Student: The target here is a putative peptidase from a viral metagenome, and the binder is a 69-residue minibinder. It covers a largely greasy patch where several target loops meet the edge of a strand, with a few acidic residues nearby. These are the two sequences to start from.
Target: MKTSTFKRWEFERKFALLVTKAAIQNIRFITTSFLRTSEQQNSLFLQGLSLCDGYKKKSMHQLGRARDIVILDAEGNPIWEHTADYDYLGNTWEAMGGTWGHRWYIDGKTKFNDIFHYEM
Starting binder: MKTVRIKLSRSEFRLGPFADIKEVKFEKAEKKGIKKKTVIFTVPESQEEQAEKFLKQMYGDDFSLEVAQ
Which residues make up that surface?

Tutor: On the target, Trp80, Phe112 and Phe116 supply aromatic surface, Leu49 and Leu51 add a smaller greasy area, and Asp68, Glu81 and Asp114 bring negative charge. The binder covers them with the loop at residues 12 to 15, a first helix from about Pro17 to Ile21, and a second helix from about Gln50 to Tyr59. Keep in mind that every structure and every outcome we discuss is a model's computed prediction; no binding has been measured in the lab.

Student: Start with Arg14, in the binder's loop. Is the variant with tyrosine in place of Arg14 predicted to strengthen or weaken binding?

Tutor: Neither; predicted binding stays about the same, so the parent is unchanged. Arg14 lies against the target's Phe112, forms a salt bridge with Asp114 and hydrogen-bonds to His117. Tyr14 gives those up and hydrogen-bonds to Asp68 instead. The new polar contact may compensate for the lost ones.

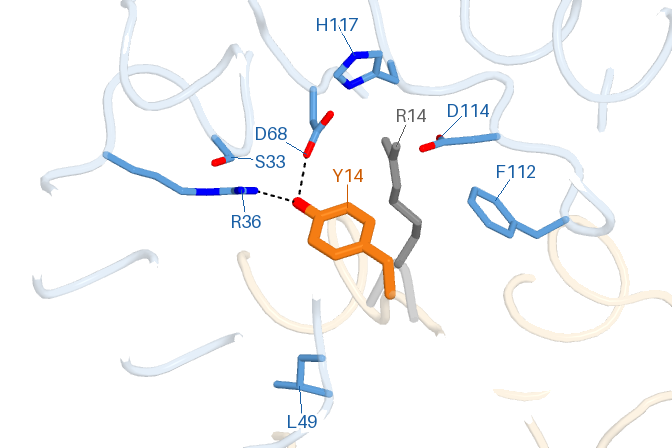
Close-up of tyrosine in place of Arg14, with the old side chain gray, the new one orange and target residues in blue, including Asp68, Phe112, Asp114 and His117. Here and below, any dashes link polar atoms that lie close in one sampled model; a bond that most other predictions lack is treated as absent in the text.

Student: Now Phe54, in the second helix. Is it true that leucine in place of Phe54 would leave binding unaffected?

Tutor: No, binding is predicted to drop sharply, and the parent stays. Phe54 rests against the target's Trp80 and Phe116. With Leu54, the model no longer places the binder reliably, so there are no new contacts to read. Leucine is greasy too, but smaller and without a ring, which probably makes it a poor partner for two aromatic residues.

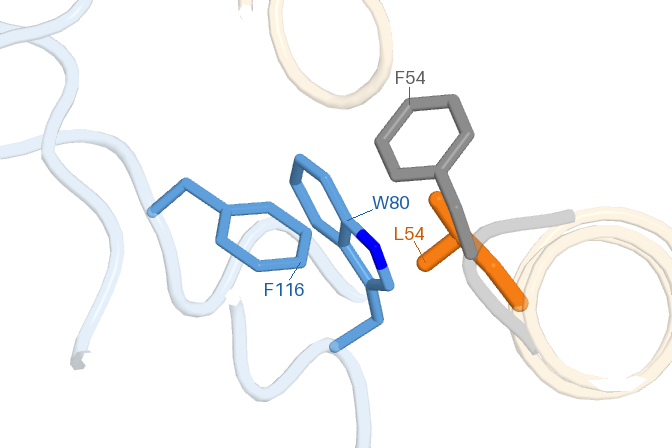
Close-up of leucine in place of Phe54, with target residues Trp80 and Phe116.

Student: What about lysine in place of Gln57, further along the same helix? Worth it?

Tutor: Probably not; a large loss of binding is predicted, and the parent stays. Gln57 touches Trp80, His82, Ile115 and Phe116 on the target, and its side chain hydrogen-bonds to the backbone of His82. The lysine variant again yields no trustworthy placement. A likely reason is that a longer, charged side chain fits badly where a neutral one was surrounded by the target.

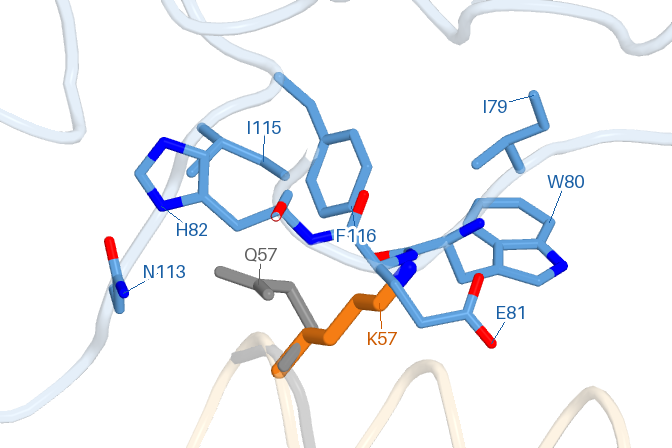
Close-up of lysine in place of Gln57, laid onto the earlier design's pose, with target residues including Trp80, His82, Ile115 and Phe116.

Student: Lys22 sits in a loop just after the first helix. Would swapping the parent for the variant with tyrosine in place of Lys22 improve our hit?

Tutor: Yes, an improvement is predicted, and this variant becomes the new parent. Lys22 has only a marginal contact with the target's Pro78, whereas Tyr22 lies against Trp80. An aromatic ring plausibly suits that surface better than a charged chain. There is a cost nearby: Lys53 loses its salt bridge with Glu81, and Gln50 loses its packing on Trp80, though it keeps its hydrogen bond there.

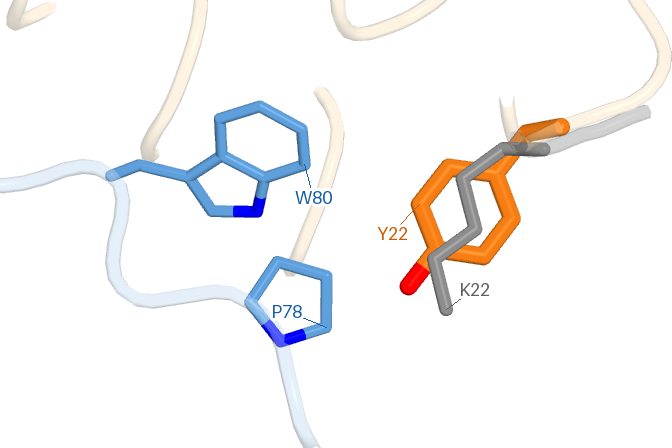
Close-up of tyrosine in place of Lys22, with target residues Pro78 and Trp80.

Student: With Tyr22 in the parent, consider Pro17, at the start of the first helix. Is glutamate in place of Pro17 predicted to strengthen or weaken binding?

Tutor: To weaken it, and by a lot; the parent stays. Pro17 sits against the target's Phe116. Glu17 still reaches Phe116 and also touches Asp68, but its negative charge now lies close to both Asp68 and Asp114. Repulsion between like charges is the probable problem.

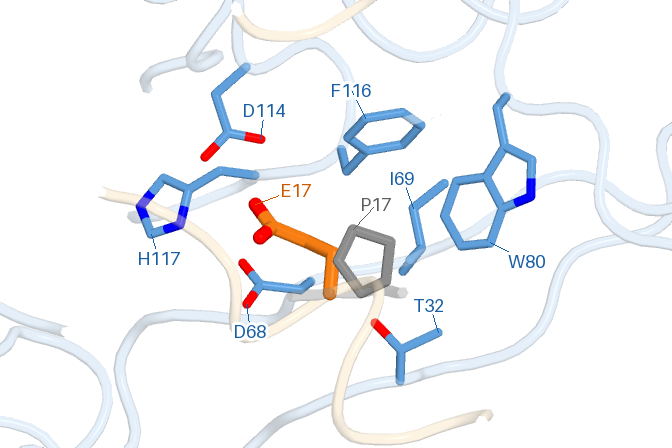
Close-up of glutamate in place of Pro17, with target residues including Asp68, Asp114 and Phe116.

Student: Is it true that leucine in place of Glu12, in the loop, would leave binding unaffected?

Tutor: Yes, essentially unaffected, according to the prediction, and the parent stays. Glu12 lies against the target's Leu51 and Phe112, and Leu12 touches the same two residues. Glutamate's charge has no listed partner on the target, so removing it probably costs little. The extra greasiness brings no visible gain either.

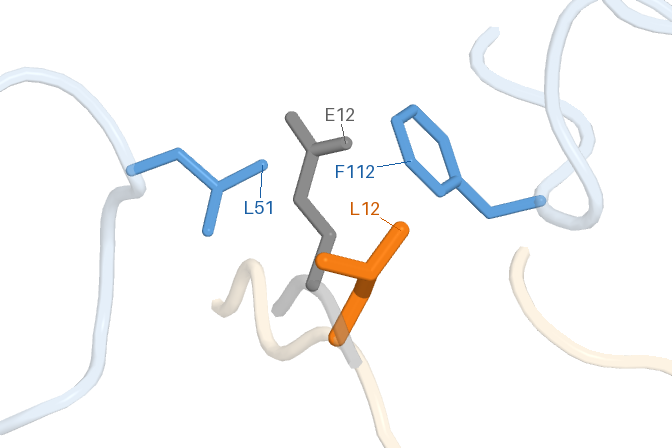
Close-up of leucine in place of Glu12, with target residues Leu51 and Phe112.

Student: Tyr59 is near the end of the second helix. Thinking about lysine in its place. Worth it?

Tutor: Probably not; binding is predicted to fall, and the parent stays. Tyr59 packs against the target's Phe112, while Lys59 holds no stable contact. Glu12 and Arg14 also lose their packing on Phe112, although Arg14 picks up a salt bridge with Asp68. A flexible charged chain is likely a poor substitute for a ring beside Phe112.

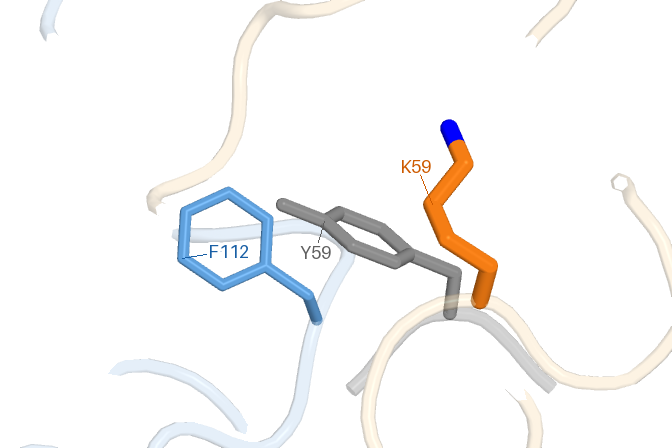
Close-up of lysine in place of Tyr59, with target residue Phe112.

Student: Would swapping the parent for the variant with glutamine in place of Tyr59 improve our hit?

Tutor: No, it's predicted to be a lateral change, and the parent stays. Gln59 has only a weak brush with Phe112, and Tyr22 loses its packing on Trp80. So thinner contact with Phe112 at this position need not lower predicted binding. Compared with lysine, glutamine is neutral, which may be why it is better tolerated.

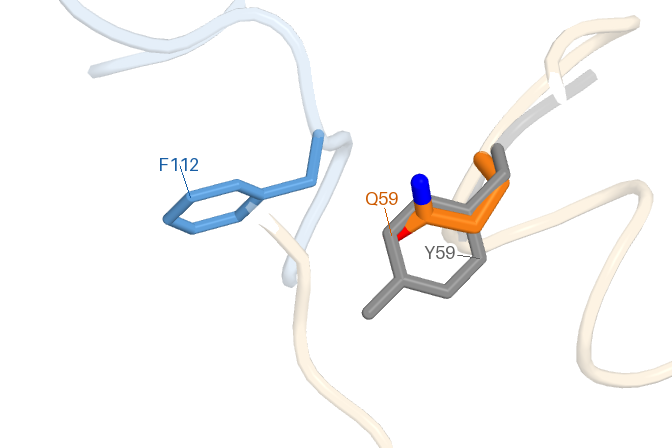
Close-up of glutamine in place of Tyr59, with target residue Phe112.

Student: Back to Glu12. Is histidine there predicted to strengthen or weaken binding?

Tutor: Neither; predicted binding is about the same, and the parent stays. His12 keeps the contacts with Leu51 and Phe112. Around it, Arg14 trades its packing on Phe112 for a salt bridge with Asp68, but also comes near the target's like-charged Arg36. Those shifts may roughly cancel out.

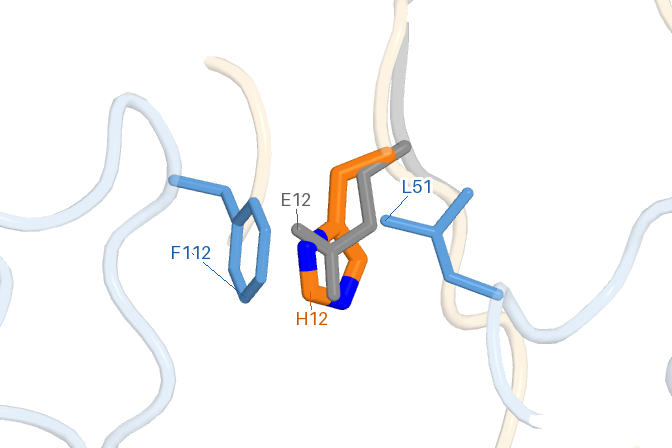
Close-up of histidine in place of Glu12, with target residues Leu51 and Phe112.

Student: Met58 is in the second helix. Is it true that glutamine in place of Met58 would leave binding unaffected?

Tutor: No, binding is predicted to drop, and the parent stays. Met58 packs against Phe112, Asp114 and Phe116, and its backbone hydrogen-bonds to the backbone of Asn113. Gln58 keeps that backbone bond and adds one from its side chain to the same backbone, yet loses the packing. The extra hydrogen bond apparently doesn't make up for the lost greasy contact.

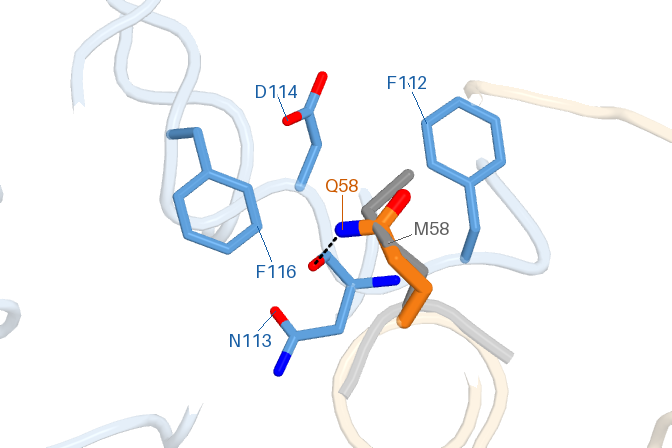
Close-up of glutamine in place of Met58, with target residues Phe112, Asn113, Asp114 and Phe116.

Student: And glutamate in place of Arg14? Worth it?

Tutor: Probably not; predicted binding falls, and the parent stays. Glu14 still lies against Phe112, but the salt bridge between Arg14 and Asp114 is gone. Gln57 also loses a hydrogen bond to the backbone of Asn113. Putting a negative charge where a positive one faced an aspartate is the likely fault.

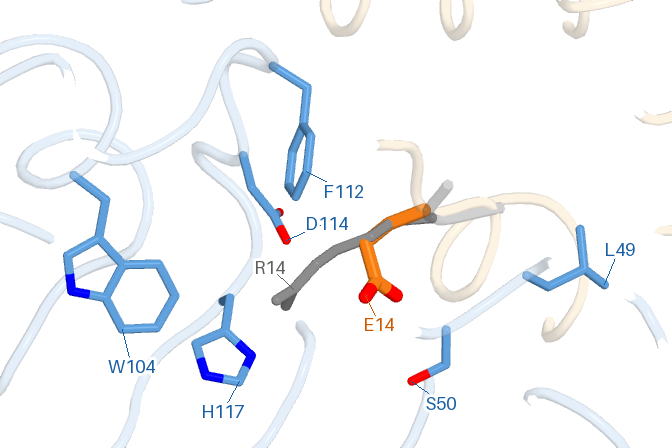
Close-up of glutamate in place of Arg14, with target residues including Phe112, Asp114 and His117.

Student: Would swapping the parent for the variant with asparagine in place of Met58 improve our hit?

Tutor: No, a severe setback is predicted, and the parent stays. Asn58 touches only Phe112, losing Asp114, Phe116 and the backbone bond to Asn113. Gln57 also loses its hydrogen bond to the backbone of His82. Asparagine is short and polar, so it probably cannot fill the space methionine occupied.

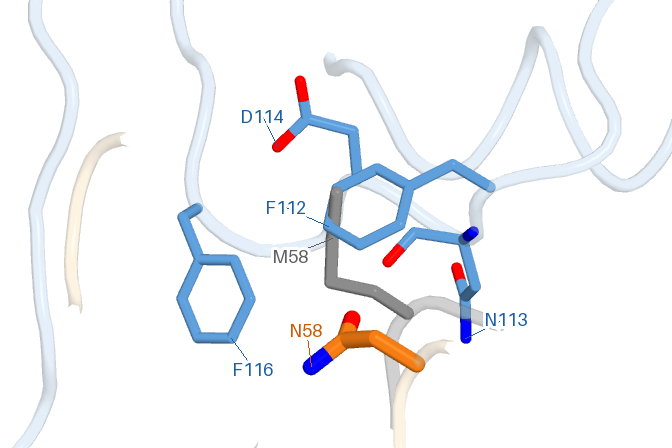
Close-up of asparagine in place of Met58, with target residues Phe112, Asn113, Asp114 and Phe116.

Student: Phe26 is on the binder's second strand. Is asparagine there predicted to strengthen or weaken binding?

Tutor: To weaken it; the parent stays. In the parent, Phe26 lies against the target's Gln47. Asn26 instead hydrogen-bonds to the backbone of Gln47. That bond seems not to repay the loss of a large nonpolar side chain.

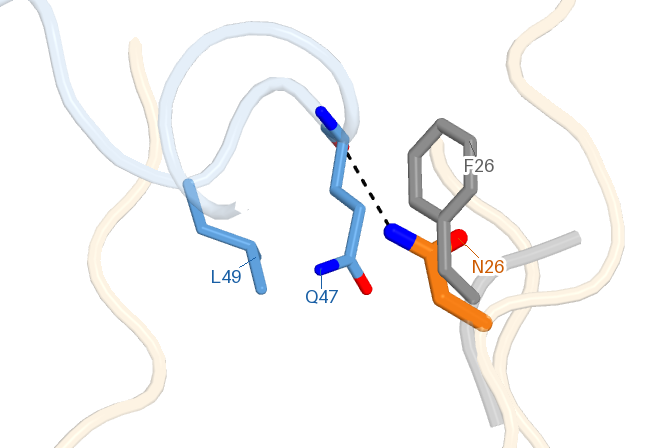
Close-up of asparagine in place of Phe26, with target residues Gln47 and Leu49.

Student: Is it true that methionine in place of Phe26 would leave binding unaffected?

Tutor: Yes, essentially unaffected in the prediction, and the parent stays. Met26 keeps the contact with Gln47 and adds one with Leu49. A sizeable nonpolar chain seems to be enough here, with or without a ring.

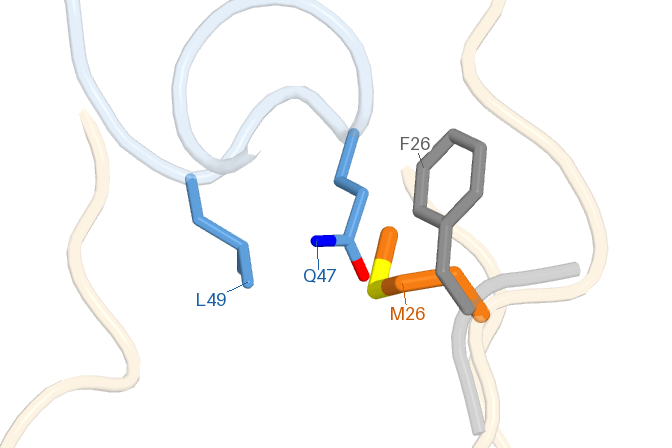
Close-up of methionine in place of Phe26, with target residues Gln47 and Leu49.

Student: Lys53 is in the second helix. Thinking about glutamate in its place. Worth it?

Tutor: Not for binding; no real change is expected, and the parent stays. Lys53 lies along Trp80, and so does Glu53. In this parent the lysine has no salt bridge with Glu81 to lose, which may be why reversing the charge matters so little.

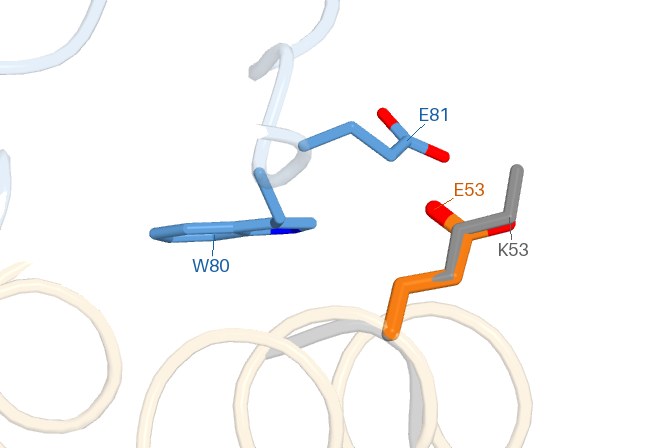
Close-up of glutamate in place of Lys53, with target residues Trp80 and Glu81.

Student: Would swapping the parent for the variant with methionine in place of Phe54 improve our hit?

Tutor: No, a setback is predicted, and the parent stays. Met54 still meets Trp80 but loses Phe116. Elsewhere, Glu12 gains a hydrogen bond to the backbone of Lys111 and Arg14 a salt bridge with Asp68, while Gln57 loses its bond to the backbone of Asn113. As with leucine, the missing ring is the likely weakness.

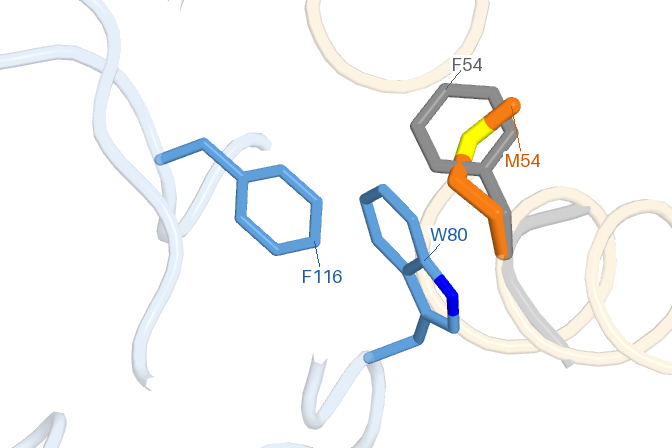
Close-up of methionine in place of Phe54, with target residues Trp80 and Phe116.

Student: Gln50 opens the second helix. Is methionine there predicted to strengthen or weaken binding?

Tutor: To weaken it; the parent stays. Gln50 hydrogen-bonds to Trp80, while Met50 only packs against it. Lys53 regains its salt bridge with Glu81, but Gln57 loses its bond to the backbone of Asn113. Methionine cannot replace the side-chain hydrogen bond, which probably contributes to the drop.

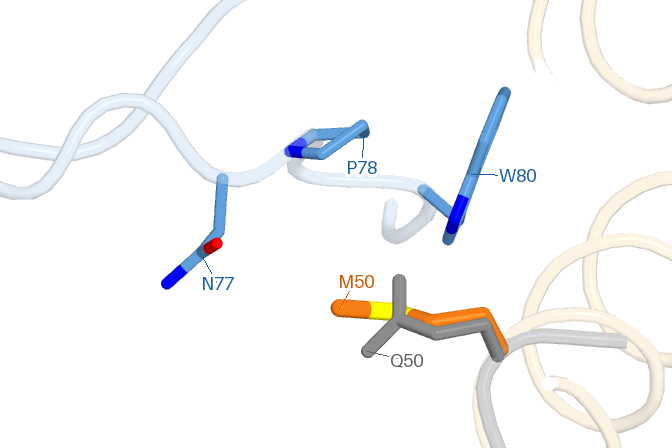
Close-up of methionine in place of Gln50, with target residues Asn77, Pro78 and Trp80.

Student: Is it true that lysine in place of Phe13, in the loop, would leave binding unaffected?

Tutor: Yes, essentially unaffected, by the prediction, and the parent stays. Phe13 rests on the target's Leu49, whereas Lys13 makes only faint contact with Gly48, Leu49 and Ser50. Phe41, on the binder's third strand, now packs against Leu49, which may offset the loss.

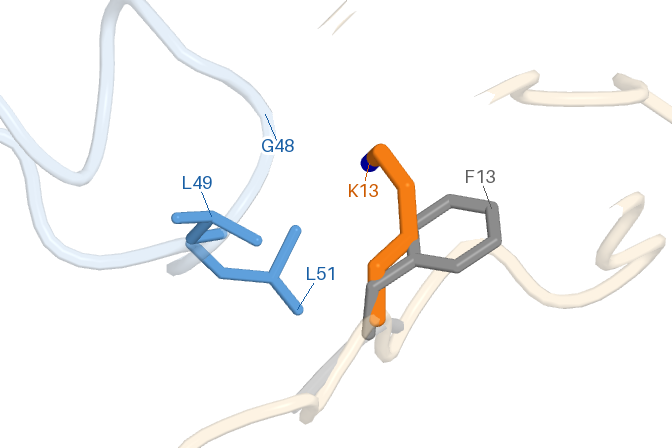
Close-up of lysine in place of Phe13, with target residues Gly48, Leu49 and Leu51.

Student: Arg10 is on the first strand. Thinking about glycine in its place. Worth it?

Tutor: Probably, yes. A gain in binding is predicted, and this variant becomes the parent. The contacts don't explain it well: neither Arg10 nor Gly10 holds a steady contact with the target. Phe41 does gain packing on Leu49, but that same contact appeared in variants that were no better, so it can't be given the credit.

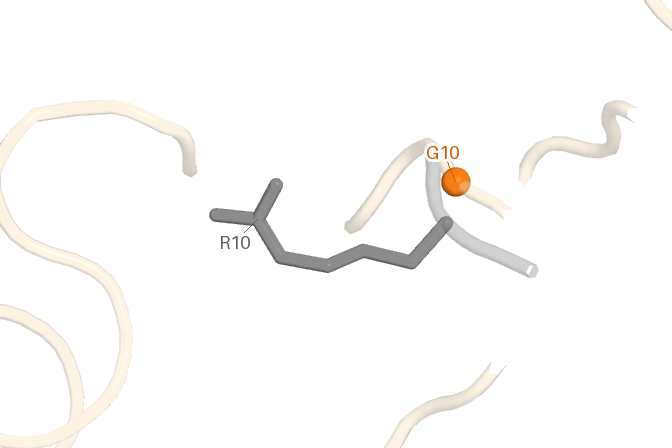
Close-up of glycine in place of Arg10, with no target residue close enough to be drawn.

Student: So which design comes out on top?

Tutor: The one carrying both tyrosine at 22 and glycine at 10. Its predicted binding is far better than the starting design's, and the model is confident of its interface.
Final binder: MKTVRIKLSGSEFRLGPFADIYEVKFEKAEKKGIKKKTVIFTVPESQEEQAEKFLKQMYGDDFSLEVAQ

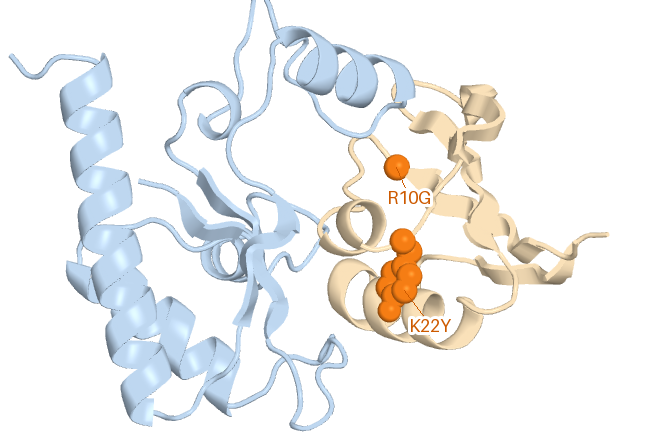
The whole final complex, with the target pale blue, the binder pale orange and the side chains that differ from the start shown as orange spheres.

Student: What does this target want from a binder, then?

Tutor: The predictions favor a second helix that covers Trp80, Phe112 and Phe116 closely. Position 54 needs an aromatic side chain, since leucine and methionine both lose out. Position 58 favors methionine over the polar glutamine and asparagine. Position 57 favors neutral glutamine over lysine, and position 50 favors glutamine, which can hydrogen-bond to Trp80, over methionine. On the second strand, position 26 favors a large nonpolar chain: phenylalanine or methionine, not asparagine.

Charge needs care near Asp68 and Asp114. The predictions disfavor glutamate at 14 and 17, while arginine and tyrosine are about equal at 14. At 59, tyrosine and glutamine fare alike and lysine does worse. Positions 12, 13 and 53 tolerate the changes tried, so they look like places to adjust other properties.

Two gains keep some doubt. Tyrosine at 22 is favored over lysine, but its packing on Trp80 is not among the final design's confident contacts, so that contact may not be the whole story. Glycine at 10 is favored for reasons the interface doesn't show. Above all, avoid trading well-packed greasy contacts for a lone hydrogen bond, and avoid adding negative charge beside the target's aspartates.